# Fitting a minibinder to a DUF721 domain

The starting design is a 63-residue minibinder that lays two helices against its target, a DUF721 domain-containing protein from Bacteroidales. Every structure and binding effect here is a computer prediction, not a measurement.

Target sequence: MKKKDAQPLSDLLSDFLESRDDIRRQLGERRVVKGWHELLGEGVSSYTRAIYFKHGVLYVQLASSVLRAELQMNKENLIKRLNEHAGVPLLRDIVLR

Starting design: MSLRRLYRAAARVFIDYFRRLGFFDEDEEEDEDEEAEADRRLLRRFFRAFLRLLLRLRRRANQ

The predicted pose of the binder on its target:
Amino acid sequence: MKKKDAQPLSDLLSDFLESRDDIRRQLGERRVVKGWHELLGEGVSSYTRAIYFKHGVLYVQLASSVLRAELQMNKENLIKRLNEHAGVPLLRDIVLR
Amino acid sequence: MSLRRLYRAAARVFIDYFRRLGFFDEDEEEDEDEEAEADRRLLRRFFRAFLRLLLRLRRRANQ
Repeated sequence: MKKKDAQPLSDLLSDFLESRDDIRRQLGERRVVKGWHELLGEGVSSYTRAIYFKHGVLYVQLASSVLRAELQMNKENLIKRLNEHAGVPLLRDIVLR
Repeated sequence: MSLRRLYRAAARVFIDYFRRLGFFDEDEEEDEDEEAEADRRLLRRFFRAFLRLLLRLRRRANQ
């Protein structure tokens, strides 16, 4: 069995980050945005003109009305997958513009 | 532990943690990506807050 030095720095970091709701929320919001690009792929990313998260809602401006309609039809599944990617259920709705 | 050593150790641990979460990817420097810049700004704020915590703990240990 390894002799234990205190390994406190990495433990302190994770405790610090996970104990603060504001940090967890801000990280989760960034992960939702990253998930938009990762889950939907380059084709959809190339049509994304602006994307931001506010008050549980992801606002996405798309340069294609056909893509917008297609994503609107699959919105509920997309919300579920984005929350799974983020690791926290922050996303309540997506507004496609 | 000296302040320089603490900073270096904290930075290493911090970078490793967030690299595992998908930050600090070495993918592309082709564009000045606004989303990447926002990520860097946010993580810098978190690091400063973490460093302040470490300095408080170091000071208390010296008491």

From the binder's first helix, V13, F14, Y17 and F18 cover target L9, L13, L17 and L27. From the second, F46, A49, F50, L53 and L54 extend this nonpolar contact over target L12, F16 and I23. At the more polar end, binder F23, E35 and D39 gather around target R30 and K34.

Each mutant makes replacements in the parent sequence, the best binder design so far, and is compared with it.

## The first helix and the surroundings of target R30

Problem: Binder Y17 rests on target L13, S14 and L17, binder E35 hydrogen-bonds to target R30 and H37, and binder L42 meets target Q26 and R30. What does Y17F+E35D+L42I do?

Solution: The mutant ranks far lower, and the model cannot place it reliably. Losing a hydroxyl, shortening an acid and moving a branch look mild, but any of them could be responsible.

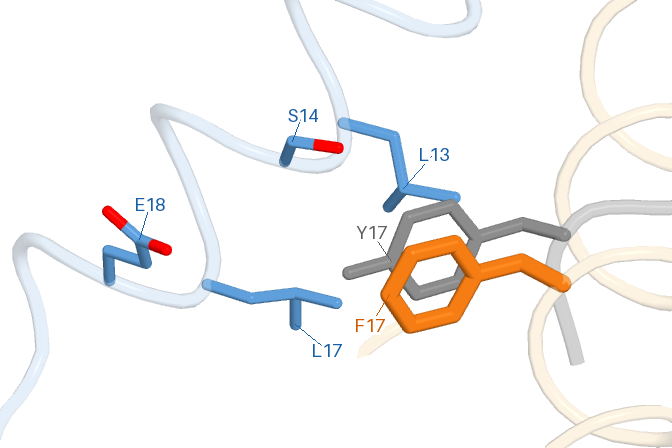
Y17F is shown with the old side chain in gray, the new one in orange, and target L13, S14, L17 and E18 in blue. These views use one predicted model apiece and draw its polar contacts as dashes; a bond that most other predictions lack is treated as absent in the text.

Problem: Binder A38, on the second helix, only grazes target R30. How does A38I fare?

Solution: Predicted binding is improved, and A38I enters the parent sequence. Isoleucine lies against target R30, probably covering the hydrocarbon stem that alanine hardly reaches. Binder E35 trades its hydrogen bond to target H37 for a salt bridge with target R30, and binder F23 gains contact with target L27.

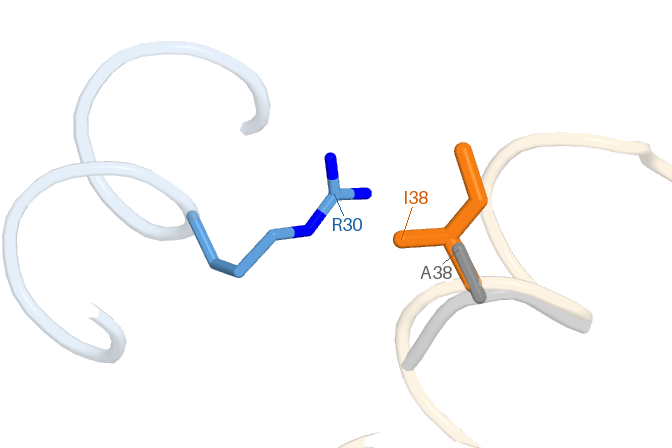
A38I is shown beside target R30.

Problem: Binder M1 has no lasting target contact, and binder A9, on the first helix, brushes target L9. What follows from M1A+A9Q?

Solution: Predicted binding is essentially unchanged, so the parent sequence stays. Neither new residue engages the target more than before, suggesting that both positions are peripheral.

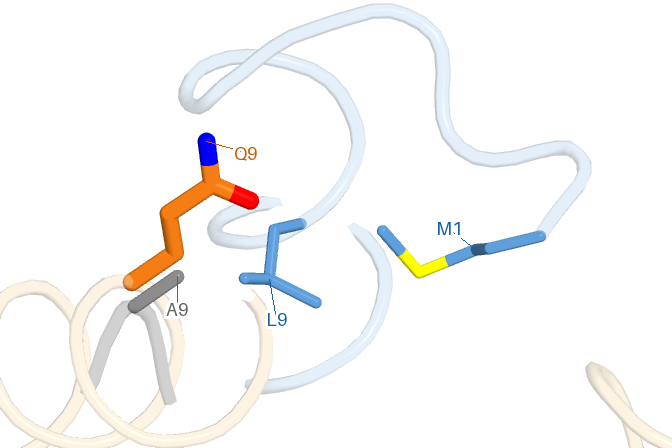
A9Q is shown near target M1 and L9.

## Along the binder's second helix

Problem: Binder A49 sits against target F16. What is the effect of A49R?

Solution: The predicted effect is strongly negative, with no dependable bound arrangement. In this parent sequence, a long, charged side chain may be hard to accommodate where a methyl group fits.

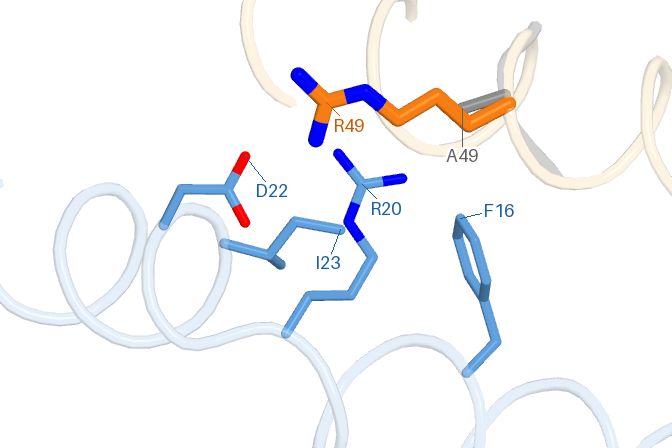
A49R is overlaid on the parent's pose, with target F16, R20, D22 and I23.

Problem: Binder E35 holds target R30 through a backbone hydrogen bond and a salt bridge, while binder R45 hydrogen-bonds to target Q26. Where does E35V+R45D rank?

Solution: It ranks far lower and has no well-defined placement. Valine has no polar side-chain group, aspartate is much shorter than arginine, and neither favors a helix, so either replacement could contribute.

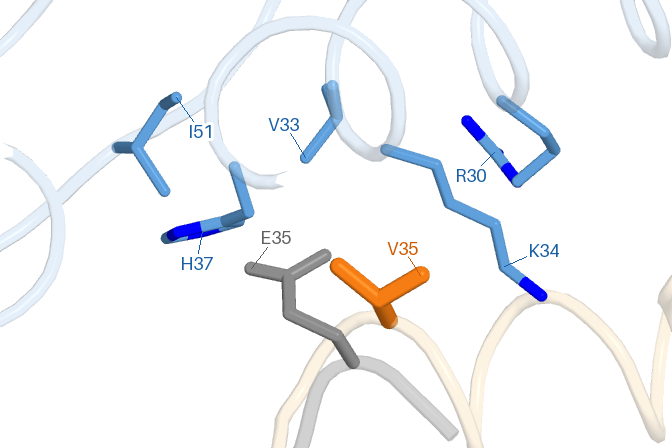
E35V is shown among target R30, V33, K34, H37 and I51.

Problem: Binder L53 leans on target F16. What happens with L53T?

Solution: The mutant ranks about level and is not kept. Threonine scarcely reaches target F16, which suggests that this particular contact is dispensable.

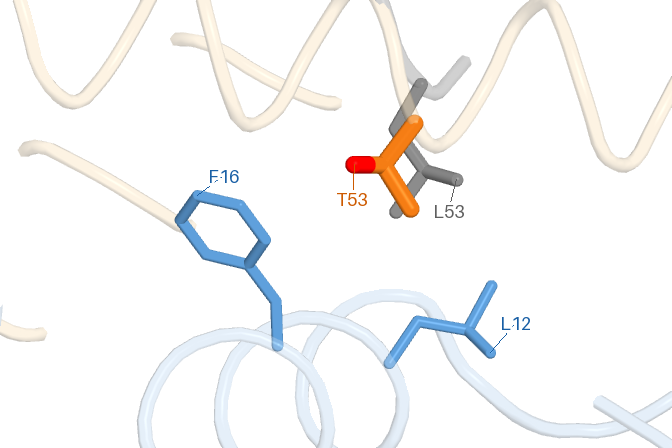
L53T is shown with target L12 and F16.

Problem: Binder M1 makes no regular contact, binder F14 touches target L13, and binder A49 touches target F16. How does M1Q+F14S+A49F compare?

Solution: It is a much poorer predicted binder, without a reliable pose. Serine may strip nonpolar cover from target L13, or the new phenylalanine may crowd its neighbors; the effects cannot be separated.

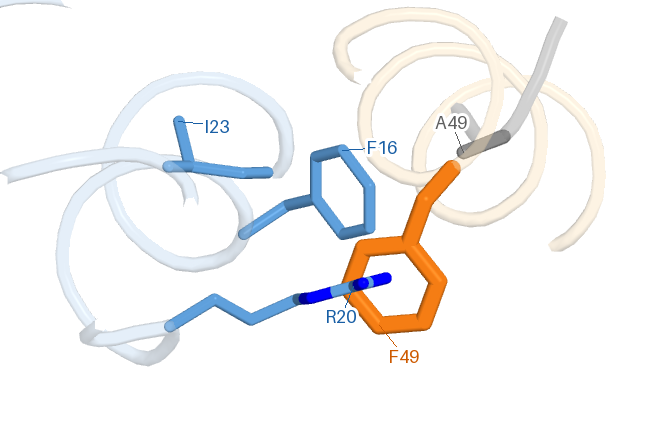
A49F is overlaid on the parent's pose, with target F16, R20 and I23.

Problem: Binder L42 lies against target Q26, while binder M1 remains unengaged. What does M1Y+L42Y bring?

Solution: Predicted binding is greatly reduced, and no clear complex emerges. Since position 1 makes no lasting contact, the bulky ring at position 42 is the likelier cause.

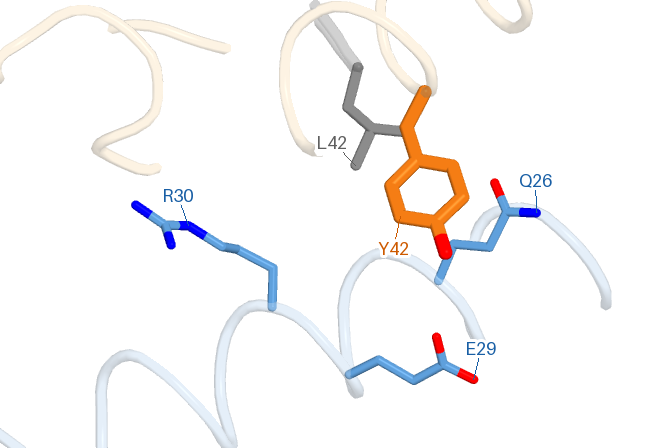
L42Y is shown beside target Q26, E29 and R30.

Problem: Return to binder L53 and its contact with target F16. What is the effect of L53R?

Solution: The predicted effect is roughly neutral, and leucine stays. Arginine still touches target F16, presumably through its hydrocarbon stem. With threonine also tolerated, this position seems permissive.

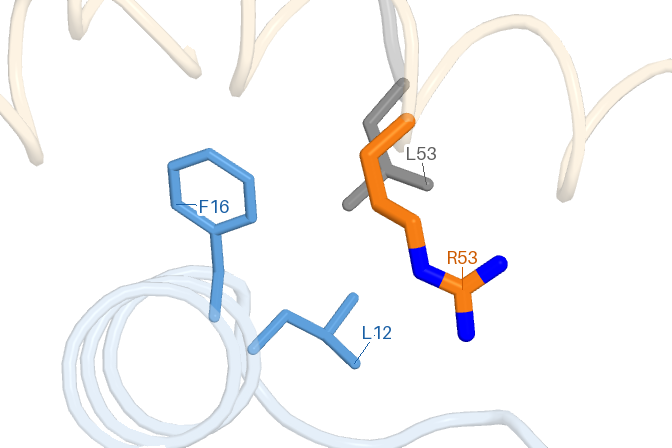
L53R is shown with target L12 and F16.

Problem: Binder F50 sits among target L12, L13 and F16. How does F50S fare?

Solution: By the model, it is far less likely to bind, and its placement is uncertain. A small, polar serine probably leaves this hydrophobic hollow unfilled.

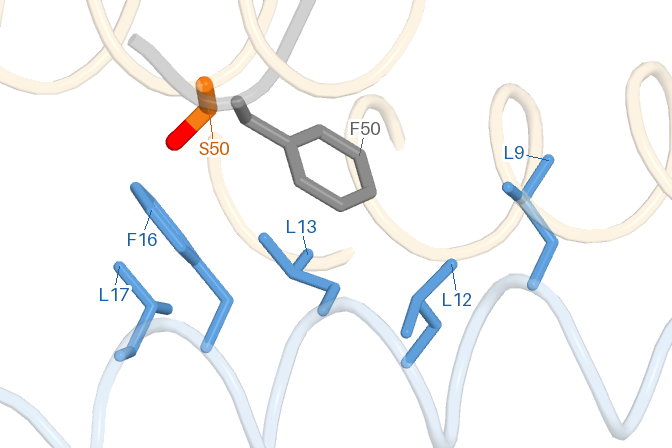
F50S is overlaid on the parent's pose, with target L9, L12, L13, F16 and L17.

## The target's basic patch and its nonpolar neighbors

Problem: Binder D39 forms salt bridges with target R30 and K34. What does D39Q do?

Solution: Predicted binding is sharply reduced. Glutamine only skims target R30, and both bridges disappear. Binder F23, I38 and R45 also lose their respective contacts with target K34, R30 and Q26. A new bridge from binder D25 to target K34 does not compensate, so the charge at position 39 appears to organize this region.

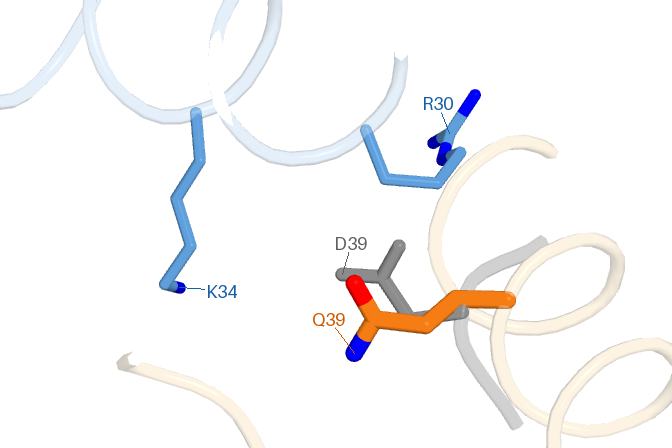
D39Q is shown with target R30 and K34.

Problem: Binder E35 pairs with target R30, and binder F46 contacts target I23, Q26 and L27. Where does E35Q+F46I rank?

Solution: It ranks higher, and both replacements join the parent sequence. Binder Q35 keeps the backbone hydrogen bond to target R30, replaces the salt bridge with a hydrogen bond, and also bonds to the backbone of target I51. Binder I46 retains target I23 and L27, while binder L42 now reaches target L27. The gain could come from the hydrogen bonding, a closer fit, or both.

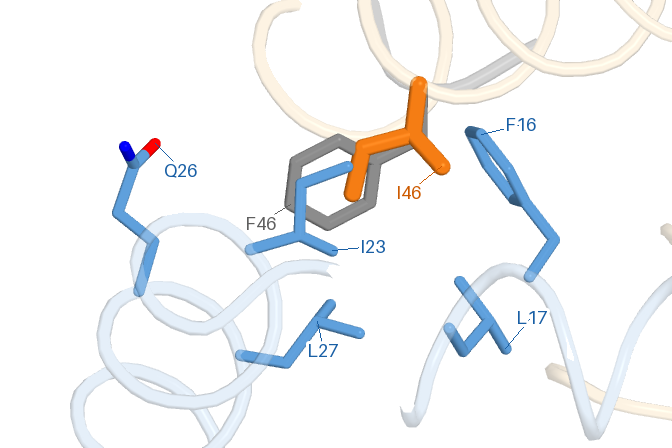
F46I is shown among target F16, L17, I23, Q26 and L27.

Problem: Binder L42 now touches target Q26 and L27. What follows from L42V?

Solution: Predicted binding hardly moves, and leucine is retained. Valine contacts target R30 instead, and binder Q35 picks up target V33, apparently an even exchange.

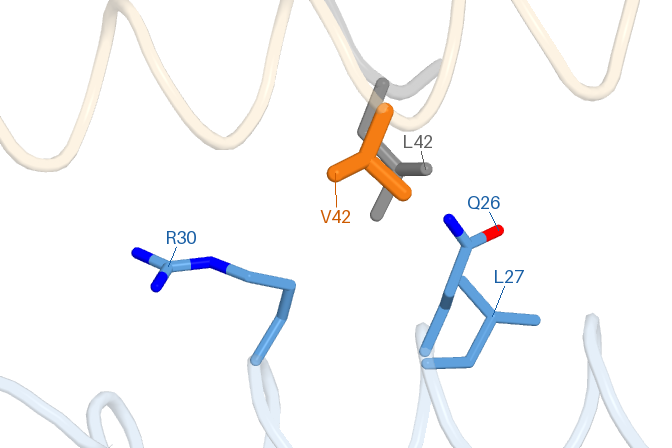
L42V is shown beside target Q26, L27 and R30.

Problem: Binder F18 covers target L17 and L27, and binder I46 covers target I23 and L27. How does F18M+I46Q compare?

Solution: The predicted effect is strongly negative, leaving no trustworthy pose. Burying a polar amide between nonpolar target residues is a plausible cause, although this mutant does not isolate it.

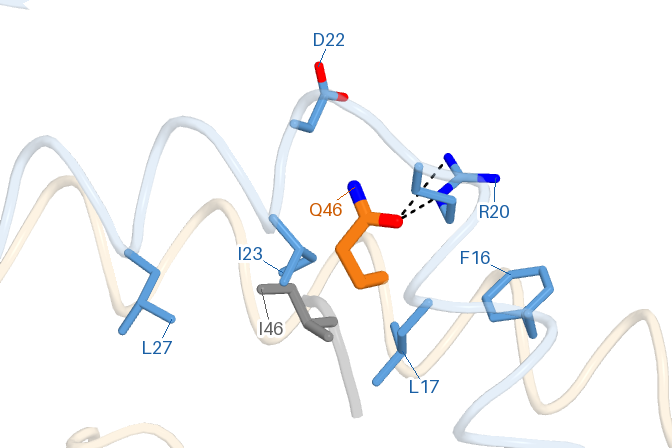
I46Q is shown with target F16, L17, R20, D22, I23 and L27.

Problem: Binder A10 lightly touches target L9, while binder Q35 hydrogen-bonds to target R30 and the backbone of target I51. What does A10V+Q35Y do?

Solution: This mutant is a poorer predicted binder. Tyrosine rests on target I51 and bonds to its backbone, but the bonds to target R30 are gone. Valine still only brushes target L9, and binder V13 loses target L13. Either loss could explain the drop.

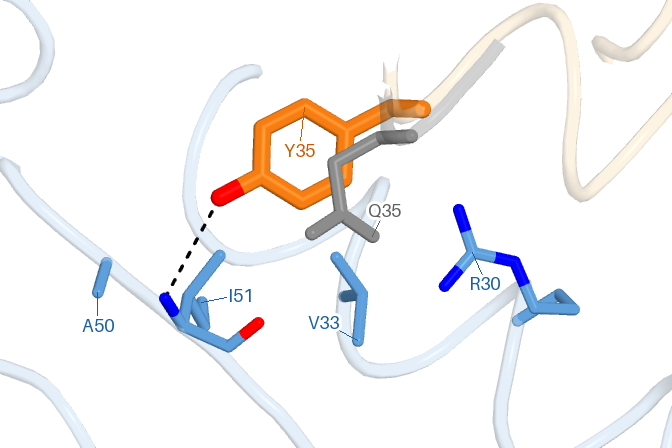
Q35Y is shown among target R30, V33, A50 and I51.

## The hydrophobic face and its borders

Problem: Binder L42 contacts target Q26 and L27, binder L43 grazes target L27, and binder F50 meets target L12, L13 and F16. How does L42I+L43Q+F50Y fare?

Solution: The model finds it much less likely to bind and cannot position it with confidence. Tyrosine's hydroxyl may suit the nonpolar hollow poorly, but the other replacements could share the blame.

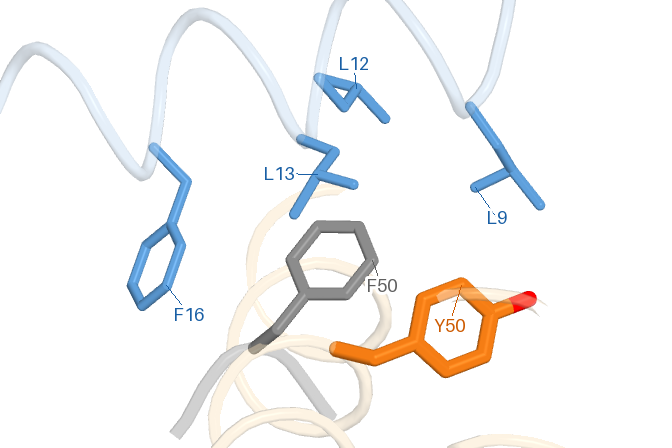
F50Y is overlaid on the parent's pose, with target L9, L12, L13 and F16.

Problem: Binder F18 touches target L17 and L27, binder A49 touches target F16, and binder R58 has no lasting partner. What is the effect of F18M+A49R+R58Y?

Solution: The predicted effect is positive, and all three enter the parent sequence. Methionine keeps the old ring's partners, tyrosine stays unengaged, and binder L42 loses target L27. Binder R49 lies along target F16 and I23 and forms a salt bridge with target D22, despite the nearby positive charge of target R20.

A49R alone ranks far lower in the earlier parent sequence, so context matters. Perhaps the slimmer residues at binder positions 46 and 18 now let arginine fit, though no single replacement can be given the credit.

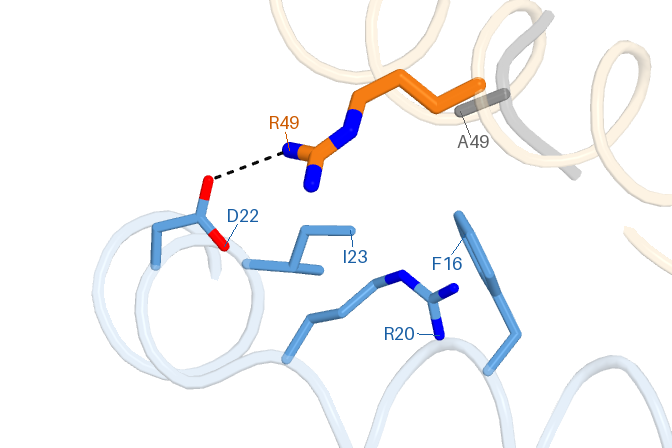
A49R is shown with target F16, R20, D22 and I23.

Problem: Binder Y17 rests on target L13, S14 and L17, and binder F50 now spans target L9, L12, L13 and F16. Where does Y17F+F50L rank?

Solution: It ranks far lower, with no convincing complex. Both mutants containing Y17F fall sharply, as do all those replacing binder F50. The missing hydroxyl, the missing ring or both may matter.

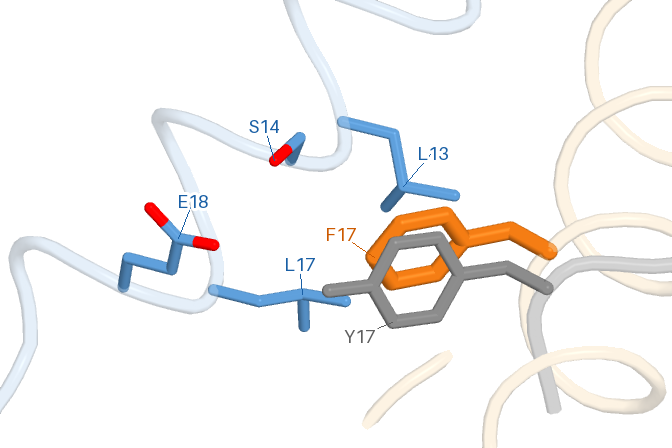
Y17F is overlaid on the parent's pose, with target L13, S14, L17 and E18.

Problem: Binder F23, in the connecting loop, contacts target L27, R30, R31 and K34, while binder R49 engages target F16, I23 and D22. What does F23T+R49Y do?

Solution: Predicted binding is greatly reduced. Threonine keeps only target L27 and R31, and tyrosine only target F16. Less cover over the basic patch and loss of the salt bridge are both plausible causes.

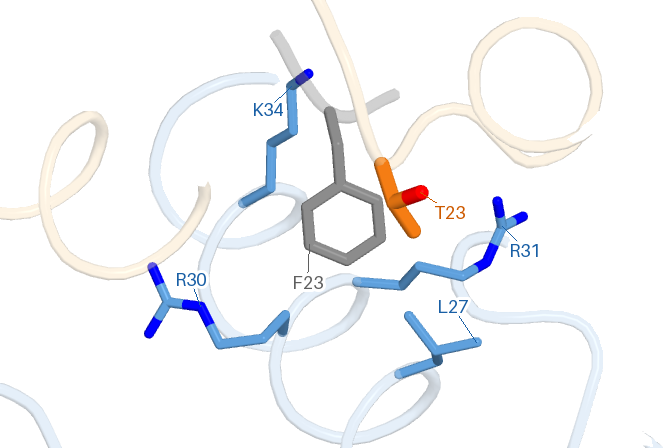
F23T is shown beside target L27, R30, R31 and K34.

## The interface as a whole

The best design carries F18M+E35Q+A38I+F46I+A49R+R58Y. It is a far better predicted binder than the starting design, and its interface is modelled with confidence.

Final design: MSLRRLYRAAARVFIDYMRRLGFFDEDEEEDEDEQAEIDRRLLRRIFRRFLRLLLRLYRRANQ

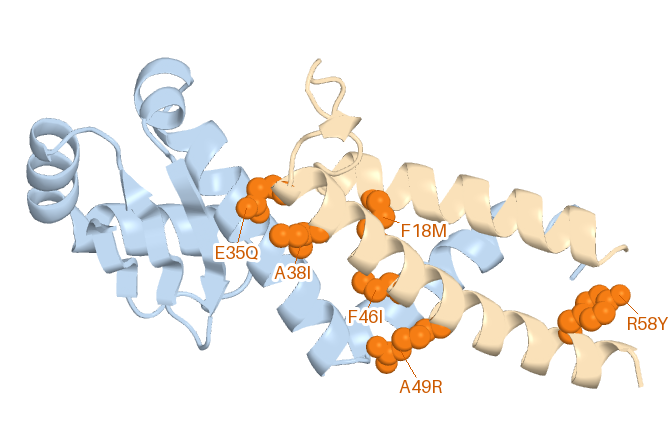
The final complex is shown with the target in pale blue, the binder in pale orange, and side chains that differ from the start as orange spheres.

The predictions favor broad nonpolar cover over the target's leucine-rich face, supplied by binder V13, F14, Y17, M18, I46, F50 and L54. Phenylalanine at binder position 50 has the most direct support, whereas the evidence for an aromatic residue at 14, tyrosine at 17 and a nonpolar residue at 46 comes from combined replacements.

Around target R30 and K34, they favor an acid at binder position 39 and isoleucine at 38, and, less certainly, a ring at 23 and a hydrogen-bonding glutamine at 35. Arginine at binder position 49 can reach target D22, but is favored only in a suitable sequence context. Binder position 42 accepts leucine or valine, and position 53 is forgiving.

The predictions argue against neutralizing binder D39, shrinking binder F50 and, more tentatively, putting polar groups into the hydrophobic center or a bulky ring at binder position 42.